# Swapping side chains on a minibinder for archaeal ribonuclease P protein component 2

The starting design was a helical minibinder of 91 residues, modelled against protein component 2 of archaeal ribonuclease P, the enzyme that trims tRNA precursors.

Target sequence: MKLKPLLPILREKKRYITFNAESKSNLDYVSLKGAINESLKGYIGDLGSSKAGLIFMDKLYDSDTQTGVVRVGNKYVDHLKASFALIKNINKHPVIVKSIKTSGALSKINNKQTKNNNKKQKNTKKS

Starting design: NKLEEYKEMERKEDKEFIQQLKEMIKDLKKIIKSDDFEEKEVDRQFKAARRKSKEWIKDIDDKKDKKELKKLLKKLEKDYKKFEKKVKKLQ

Predicted structure:
Amino acid sequence: MKLKPLLPILREKKRYITFNAESKSNLDYVSLKGAINESLKGYIGDLGSSKAGLIFMDKLYDSDTQTGVVRVGNKYVDHLKASFALIKNINKHPVIVKSIKTSGALSKINNKQTKNNNKKQKNTKKS
Amino acid sequence: NKLEEYKEMERKEDKEFIQQLKEMIKDLKKIIKSDDFEEKEVDRQFKAARRKSKEWIKDIDDKKDKKELKKLLKKLEKDYKKFEKKVKKLQ
Repeated sequence: MKLKPLLPILREKKRYITFNAESKSNLDYVSLKGAINESLKGYIGDLGSSKAGLIFMDKLYDSDTQTGVVRVGNKYVDHLKASFALIKNINKHPVIVKSIKTSGALSKINNKQTKNNNKKQKNTKKS
Repeated sequence: NKLEEYKEMERKEDKEFIQQLKEMIKDLKKIIKSDDFEEKEVDRQFKAARRKSKEWIKDIDDKKDKKELKKLLKKLEKDYKKFEKKVKKLQ
């Protein structure tokens, strides 16, 4: 058996999923994040959920539309999308959670916070 | 601004991947020159590096980093062909 040399570990790319929660009543964001975390954990287990490495981009959350962004490991994008469909209720309120867009870079996230900031900066410079 | 902090972390991660790939290419060349390597493992490492590089190229924003990564991928693919030829000779 040949001695196996050490090679550097190449990191995996992360993806950003824009998600939306449709409900009649406004949902608490912390509850929405909790529901997404618990649904993924229920679907792929504690180990799978840990490997997925969810990071919610809280500053990009729009409470008016209940639209947010979550970062997930590339290998777990489809698992996360499937877990959205498993969420039926949050705090006894019926909800539909769905994926709107998957983006490979932050600059490609088309969301209200990024749009407003970009327009504001451009308008100031041009005037 | 939290968005700019997120973008800065992303750019740092892009540059770290590029550096890791440079080191990987160097190390793979040394291993193959030594003739003391496990063929299946080296093949797996080449294929994994190619796959990850293609995924990063697709998503990387910075034009300079994207060009550098494309250049490294071409180098990796050339090195893989040399590896395949060497494996055939050893059989």

The binder's first two helices lay along a loop near the target's N-terminus, with nonpolar side chains meeting the target's Leu7, Pro8 and Leu10, and charged ones pairing with its Arg11 and Glu12. The start of helix 1 reached a second patch, around the target's Met57 and Leu106.

All structures and changes in binding described here were predicted, not measured. Each design added several swaps to the best design so far, and every swap names a binder residue.

## p.Phe17Val/p.Glu23Lys/p.Ile31Trp/p.Gln45Met

When these swaps were introduced into the starting design, predicted binding declined. Binder Phe17 had rested against the target's Leu10 and Arg11, which the shorter valine hardly reached. Trp31 kept the target's Pro5 but traded its Leu7 for Lys4, while Met45 stayed on that leucine. Thinner nonpolar packing may explain the decline.

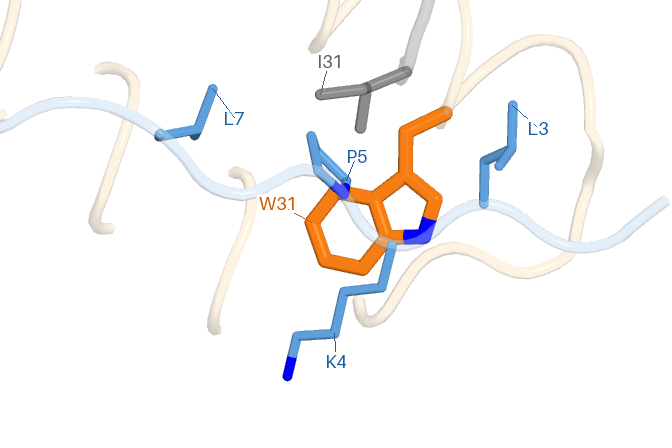
Close-up of p.Ile31Trp by target Leu3, Lys4, Pro5 and Leu7, with the old side chain gray, the new one orange and target residues blue. These views use one predicted model apiece and draw its polar contacts as dashes; only those that persist from model to model count as bonds in the text.

## p.Tyr6Ser/p.Leu21Ile/p.Ala49Pro/p.Lys52Ser

Carrying these swaps, the binder was predicted to be far weaker than the starting design, and it could not be placed reliably. Serine is too short to replace binder Tyr6 against the target's Met57 and Leu106, or binder Lys52 against its Leu10 and Glu12. Proline may also have disrupted helix 2.

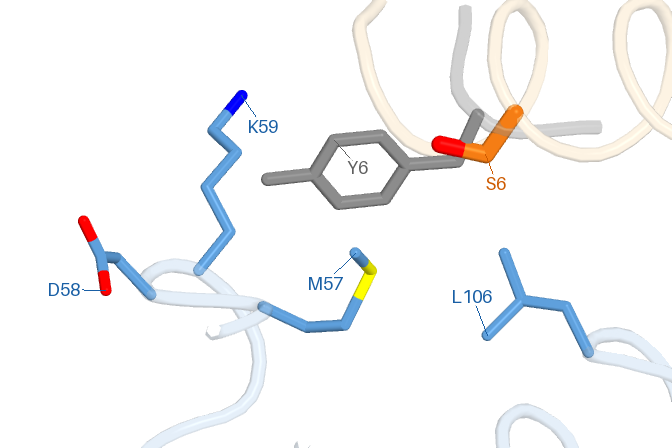
Close-up of p.Tyr6Ser with target Met57, Asp58, Lys59 and Leu106.

## p.Glu16Phe/p.Asp36Glu/p.Ala49Phe

This trio weakened modelled binding. Binder Phe16 lay against the target's Arg11 but could not keep glutamate's salt bridge, and Phe49 reached the target's Leu6 and Leu10. The binder shifted, losing Phe17's packing and Gln20's hydrogen bond to the target backbone. The new aromatic contacts apparently did not repay those losses.

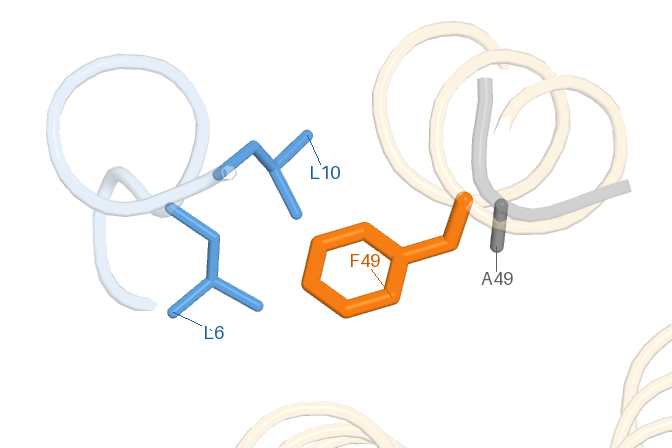
Close-up of p.Ala49Phe with target Leu6 and Leu10.

## p.Tyr6Val/p.Gln20Phe/p.Asp27Phe/p.Asp61Glu

The computed verdict on these four was a large loss, with no trustworthy model of the complex. Valine removed the ring from binder position 6, and Phe20 had no polar group to reproduce glutamine's hydrogen bond to the backbone of the target's Arg11. Either could have contributed.

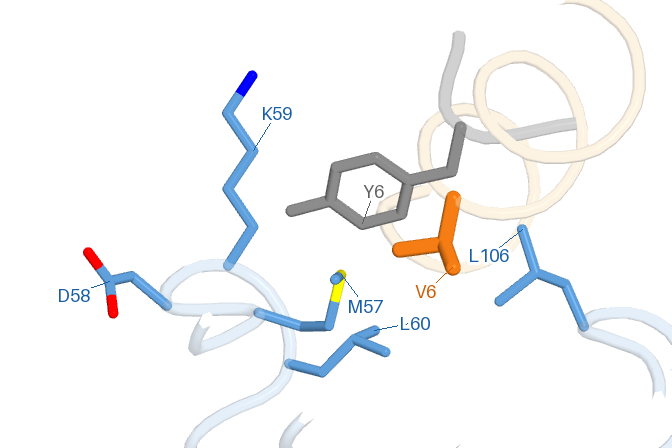
Close-up of p.Tyr6Val with target Met57, Asp58, Lys59, Leu60 and Leu106.

## p.Phe37Ile/p.Glu41Phe/p.Ala49Lys/p.Asp61Glu

Versus the starting design, this one was predicted to bind about equally well. Binder Phe41 covered the target's Lys4 through Leu6, Lys49 hydrogen-bonded to the backbone of its Pro8, and Glu61 kept aspartate's bond to its Ser107. Perhaps offsetting the gains, the target's Arg11 lost packing and its Glu12 lost the salt bridge with binder Arg51. The starting design stayed in place.

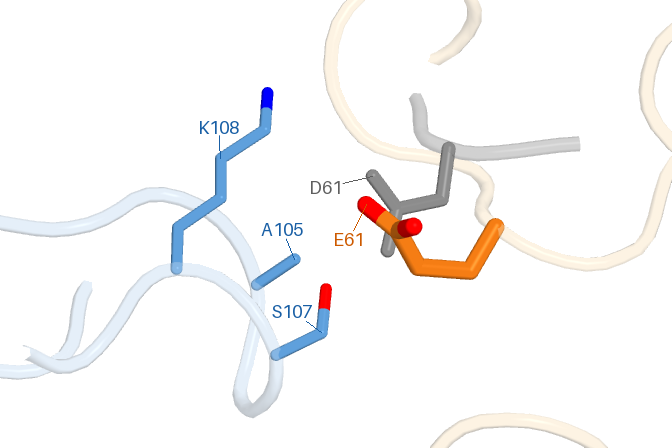
Close-up of p.Asp61Glu with target Ala105, Ser107 and Lys108.

## p.Tyr6Glu/p.Glu10Leu/p.Leu28Ile/p.Trp56Tyr

With this set, expected binding went sharply down, and the binder's placement became uncertain. Binder Glu10 had hydrogen-bonded to the backbone of the target's Leu106, something a leucine side chain cannot do. Glu6 also brought a charge to where tyrosine had met nonpolar target residues, so the second patch probably suffered twice.

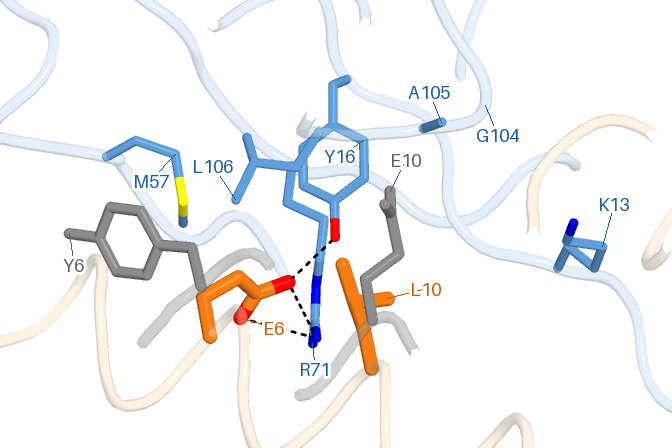
Close-up of p.Tyr6Glu/p.Glu10Leu with target Tyr16, Met57, Ala105 and Leu106.

## p.Glu10Leu/p.Lys52Phe/p.Asp59Glu/p.Glu77Lys

When these swaps went in, predicted binding fell steeply, leaving no dependable bound structure. Besides losing Glu10 again, the binder gave up Lys52, whose amine suited the target's Glu12 and Leu10 backbone as phenylalanine cannot. Glu59 retained the charge that had paired with the target's Arg15, but its separate effect was unknown.

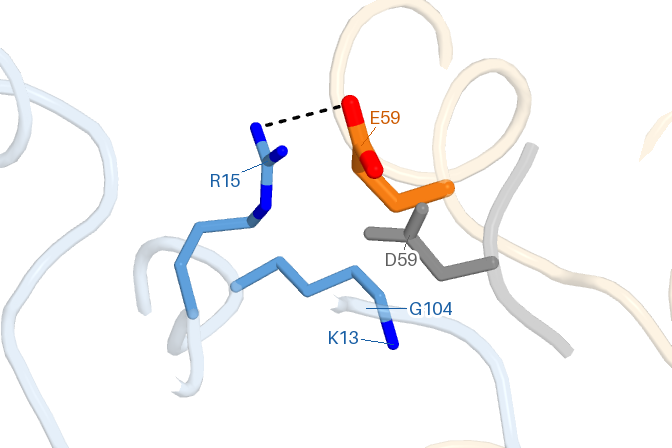
Close-up of p.Asp59Glu with target Lys13, Arg15 and Gly104.

## p.Glu10Tyr/p.Glu23Trp/p.Lys52Met

Carrying this trio, the binder was probably much weaker than the starting design, and the prediction found no convincing fit. Methionine resembles lysine in shape but lacks the charge that paired with the target's Glu12. Binder Tyr10 replaced a compact carboxylate with a bulky ring, which may have fitted poorly beside the target's Leu106.

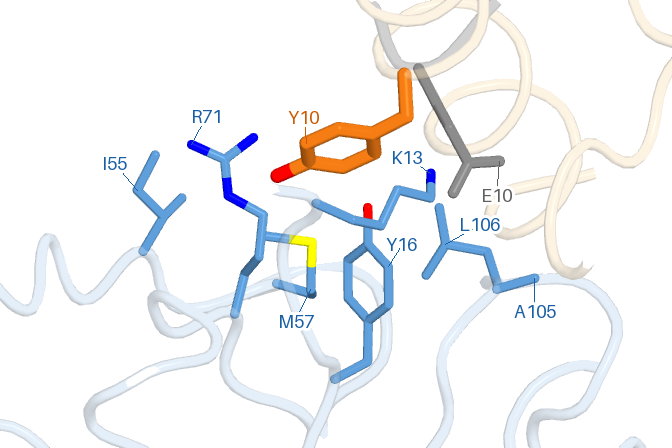
Close-up of p.Glu10Tyr with target Tyr16, Met57, Ala105 and Leu106.

## p.Met24Ala/p.Lys30Glu/p.Ala49Asn/p.Trp56Phe

These swaps strengthened predicted binding, and all four were carried forward in the best design so far. Where alanine had only grazed the target's Leu10, binder Asn49 packed against it and hydrogen-bonded to the backbone of the target's Pro8. Phe56 kept tryptophan's contacts with the target's Arg11, Glu12 and Lys13.

Binder Ala24 touched less than methionine had, and Glu30 made no lasting contact, but Gln20, Glu41 and Val42 gained packing. Smaller side chains may have let the target's loop settle closer, though no swap could be credited alone.

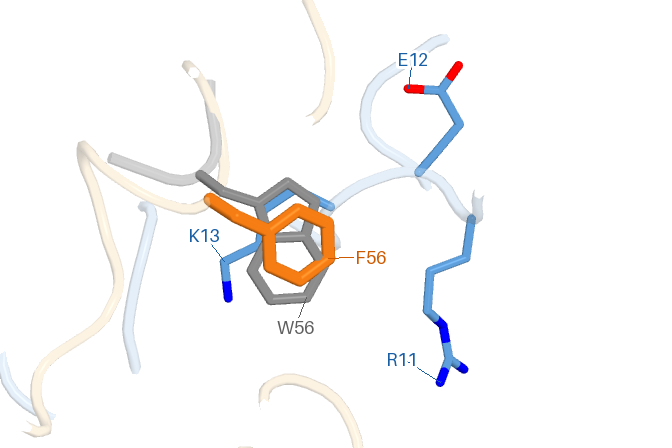
Close-up of p.Trp56Phe with target Arg11, Glu12 and Lys13.

## p.Tyr6Phe/p.Glu16Ser/p.Glu55Asn

The modelled verdict here was a loss. In the best design so far, binder Tyr6 hydrogen-bonded to the backbone of the target's Asp58 and Lys59. Phenylalanine, lacking the hydroxyl, lost those bonds and held only the target's Met57. Binder Ser16 also gave up the salt bridge to the target's Arg11, offering another likely cause.

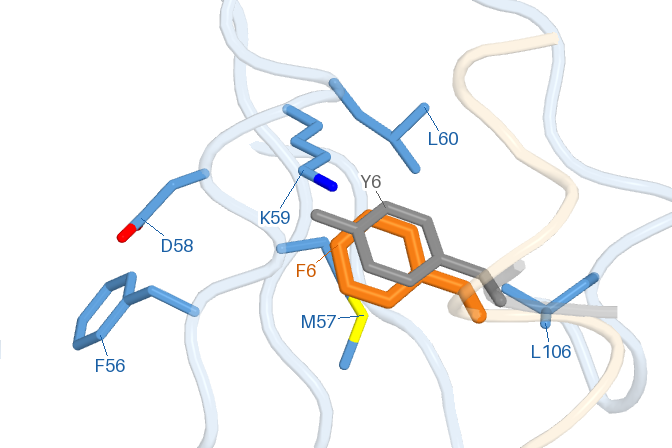
Close-up of p.Tyr6Phe with target Met57, Asp58, Lys59 and Leu106.

## p.Leu3Met/p.Glu55Tyr/p.Phe56Glu

Versus the best design so far, this one was predicted to bind worse. Binder Met3 reached the target's Leu60 and Leu106, and Tyr55 hydrogen-bonded to its Asn74. Binder Glu56 paired with the target's Arg11 but sat near the like charge of its Glu12. The binder moved, and Glu10, Glu16 and Phe17 each lost an interaction, which probably outweighed the additions.

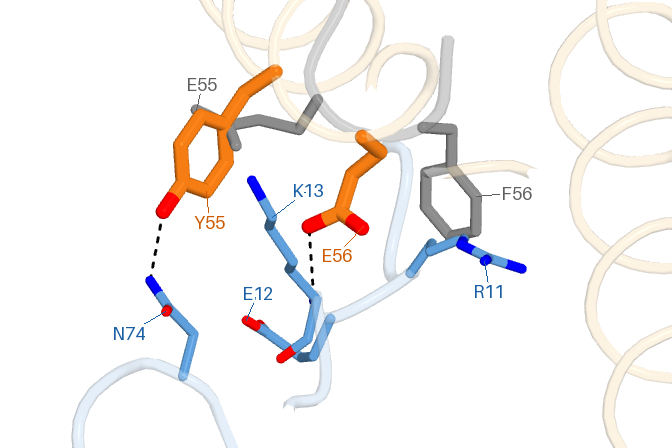
Close-up of p.Glu55Tyr/p.Phe56Glu with target Arg11, Glu12, Lys13 and Asn74, the old binder laid onto the new pose.

## p.Gln20Tyr/p.Phe37Lys/p.Gln45Arg/p.Phe56Leu

With these four, computed binding went down a long way. Binder Tyr20 bonded to the backbone of the target's Leu7 instead of its Arg11, and Leu56 no longer covered the target's Glu12. In the shifted complex, binder Phe17 and Leu21 left the target's Leu10, and Glu10 lost its backbone bond. The larger residue at position 20 may have helped push the loop out of register.

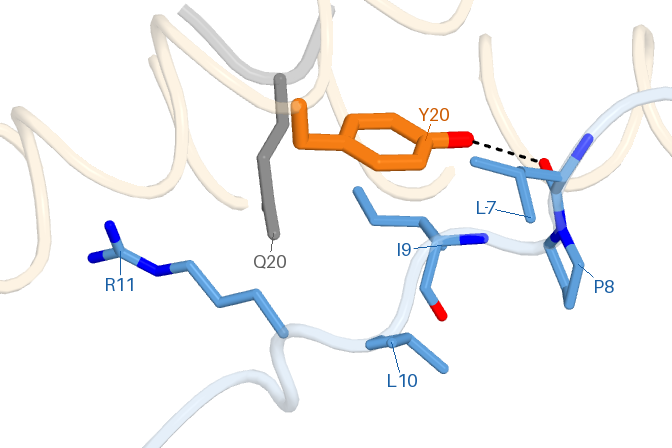
Close-up of p.Gln20Tyr with target Leu7, Pro8, Ile9, Leu10 and Arg11.

## p.Glu13Met/p.Phe17Leu/p.Val42Pro/p.Phe46Leu

When this set was introduced, predicted binding dropped heavily, and no clear binding position emerged. Binder Met13 could not reproduce glutamate's salt bridge to the target's Arg71, and Leu17 removed the ring beside its Leu10 and Arg11. Pro42 may also have distorted helix 2 where valine had met the target's Leu7.

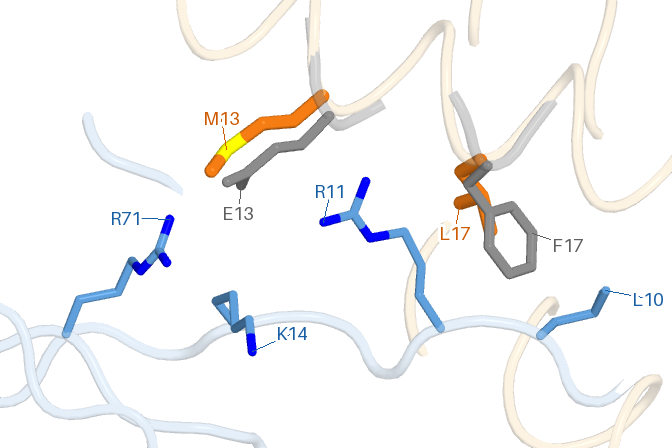
Close-up of p.Glu13Met/p.Phe17Leu with target Leu10, Arg11, Lys14 and Arg71, the variant laid onto the earlier design's pose.

## p.Gln20Glu/p.Asp27Met/p.Asp35Asn

Carrying these swaps, the binder was probably stronger, and it became the best design so far. Glutamate is nearly glutamine's shape, and binder Glu20 kept the bond to the backbone of the target's Arg11 while adding a salt bridge to that residue's side chain.

Binder Met27 reached the target's Leu7 as well as Pro8, a nonpolar pair better suited to methionine than aspartate. Asn35 made no persistent contact, while binder Glu38 gained a salt bridge to the target's Lys4. The charge pairing and extra packing could both have helped.

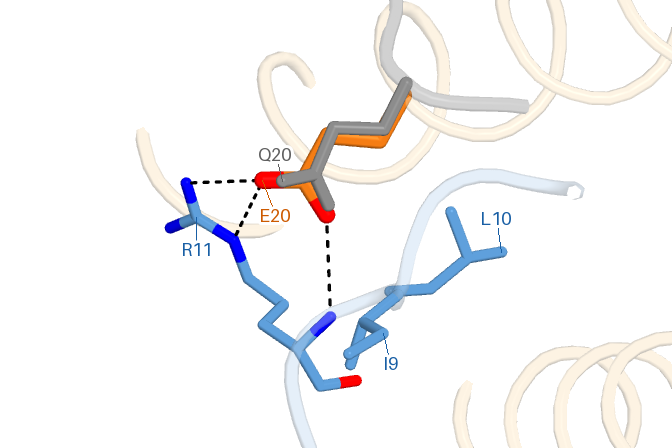
Close-up of p.Gln20Glu with target Ile9, Leu10 and Arg11.

## p.Glu41Met/p.Gln45Glu/p.Glu55Asp

This trio left predicted binding about as it was and was not kept. Binder Met41 lay on the target's Leu6 just as glutamate had. Glu45 lost glutamine's bond to the backbone of the target's Leu7, and Asp55 lost the bond to its Asn74. Neither bond appeared essential in this combination.

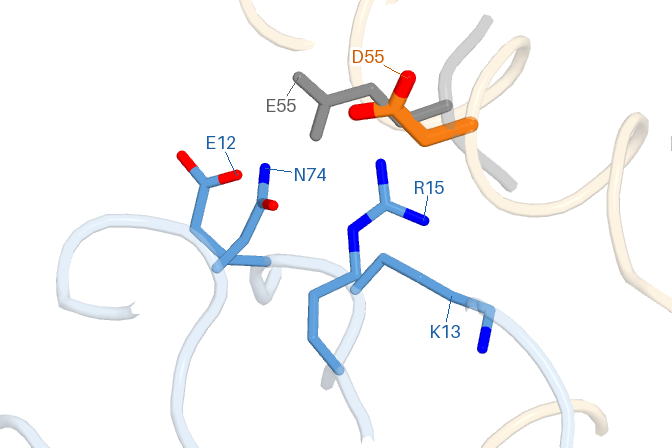
Close-up of p.Glu55Asp with target Glu12, Lys13, Arg15 and Asn74.

## p.Met9Phe/p.Glu10Leu/p.Phe56Tyr

The predicted verdict on these swaps was a large loss. Binder Leu10 still touched the target's Leu106, but glutamate's hydrogen bonds to that residue's backbone and to the target's Tyr16 were gone. Binder Phe9 left the target's Met57, and Tyr56 had no stable contact. Both patches loosened, which probably explained the size of the drop.

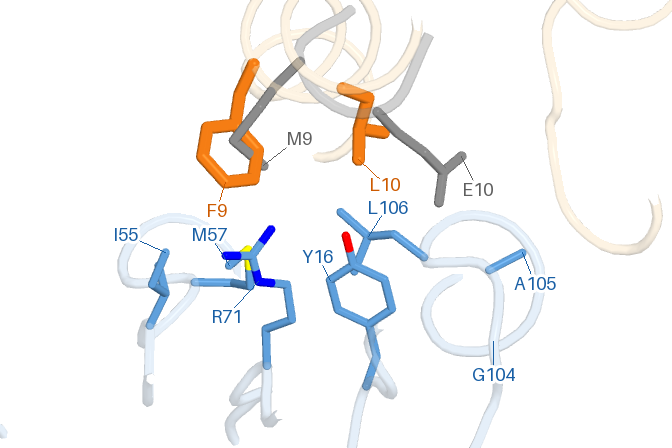
Close-up of p.Met9Phe/p.Glu10Leu with target Tyr16, Met57, Ala105 and Leu106.

## p.Glu23Arg/p.Glu41Leu/p.Glu55Phe/p.Phe56Leu

Versus the best design so far, this one was expected to bind far worse. Binder Leu56 held only the target's Lys13, giving up its Arg11 and Glu12, and Phe55 lost the bond to its Asn74. Contacts at binder positions 23 and 41 stayed the same. These local losses only partly explained so large a fall, though the binder also shed negative charge against a target rich in lysine.

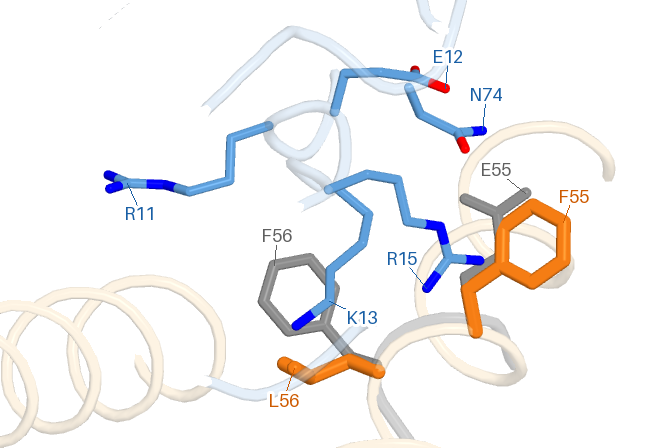
Close-up of p.Glu55Phe/p.Phe56Leu with target Arg11, Glu12, Lys13 and Asn74.

## p.Tyr6Phe/p.Glu20Arg/p.Glu23Asp/p.Leu28Gly

With these swaps, modelled binding went far down, and the complex could not be modelled with confidence. Binder Arg20 reversed the charge that had paired with the target's Arg11, and Phe6 again lacked the hydroxyl. Gly28 removed a side chain from the target's Leu7 and may have loosened helix 1.

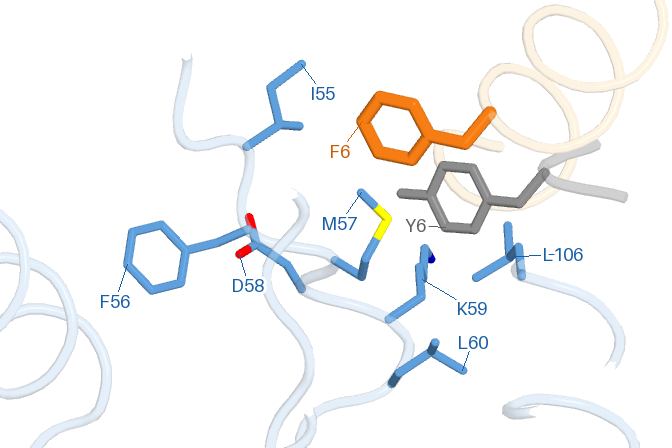
Close-up of p.Tyr6Phe with target Met57, Asp58, Lys59, Leu60 and Leu106.

## The design carried forward

The best design overall combined p.Met24Ala/p.Lys30Glu/p.Ala49Asn/p.Trp56Phe with p.Gln20Glu/p.Asp27Met/p.Asp35Asn. It was predicted to bind far better than the start, with a confidently modelled interface.

Final design: NKLEEYKEMERKEDKEFIQELKEAIKMLKEIIKSNDFEEKEVDRQFKANRRKSKEFIKDIDDKKDKKELKKLLKKLEKDYKKFEKKVKKLQ

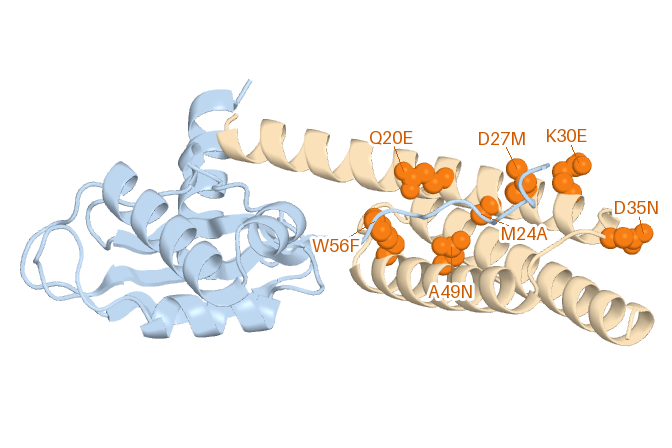
The whole final complex, with the target pale blue, the binder pale orange and side chains that differ from the start as orange spheres.

## What this target wants from a binder

Because swaps always came in groups, these preferences are inferences. At the patch around the target's Met57 and Leu106, the predictions favored binder Tyr6 and Glu10, which combined packing with hydrogen bonds to the target backbone. Every design that replaced either fared worse.

Around the target's Arg11, they favored acidic side chains at binder positions 16 and 20 and phenylalanine at 17 and 56. Binder Glu13 and Asp59 paired with the target's Arg71 and Arg15, while a lysine at 52 met its Leu10 and Glu12.

Along the target's Leu7, Pro8 and Leu10, the favored design used nonpolar binder Leu21, Met27, Leu28 and Ile31, a small Ala24, and Asn49 to bond to the backbone. Binder positions 41, 45, 55 and 61 tolerated some change.

The predictions argued against prolines in helix 2, aromatic or positive side chains at binder position 20, removing the charge at 52, and leucine, tyrosine or glutamate at 56. They also disfavored new contacts that came at the cost of the hold on the target's Leu10, Arg11 and Leu106.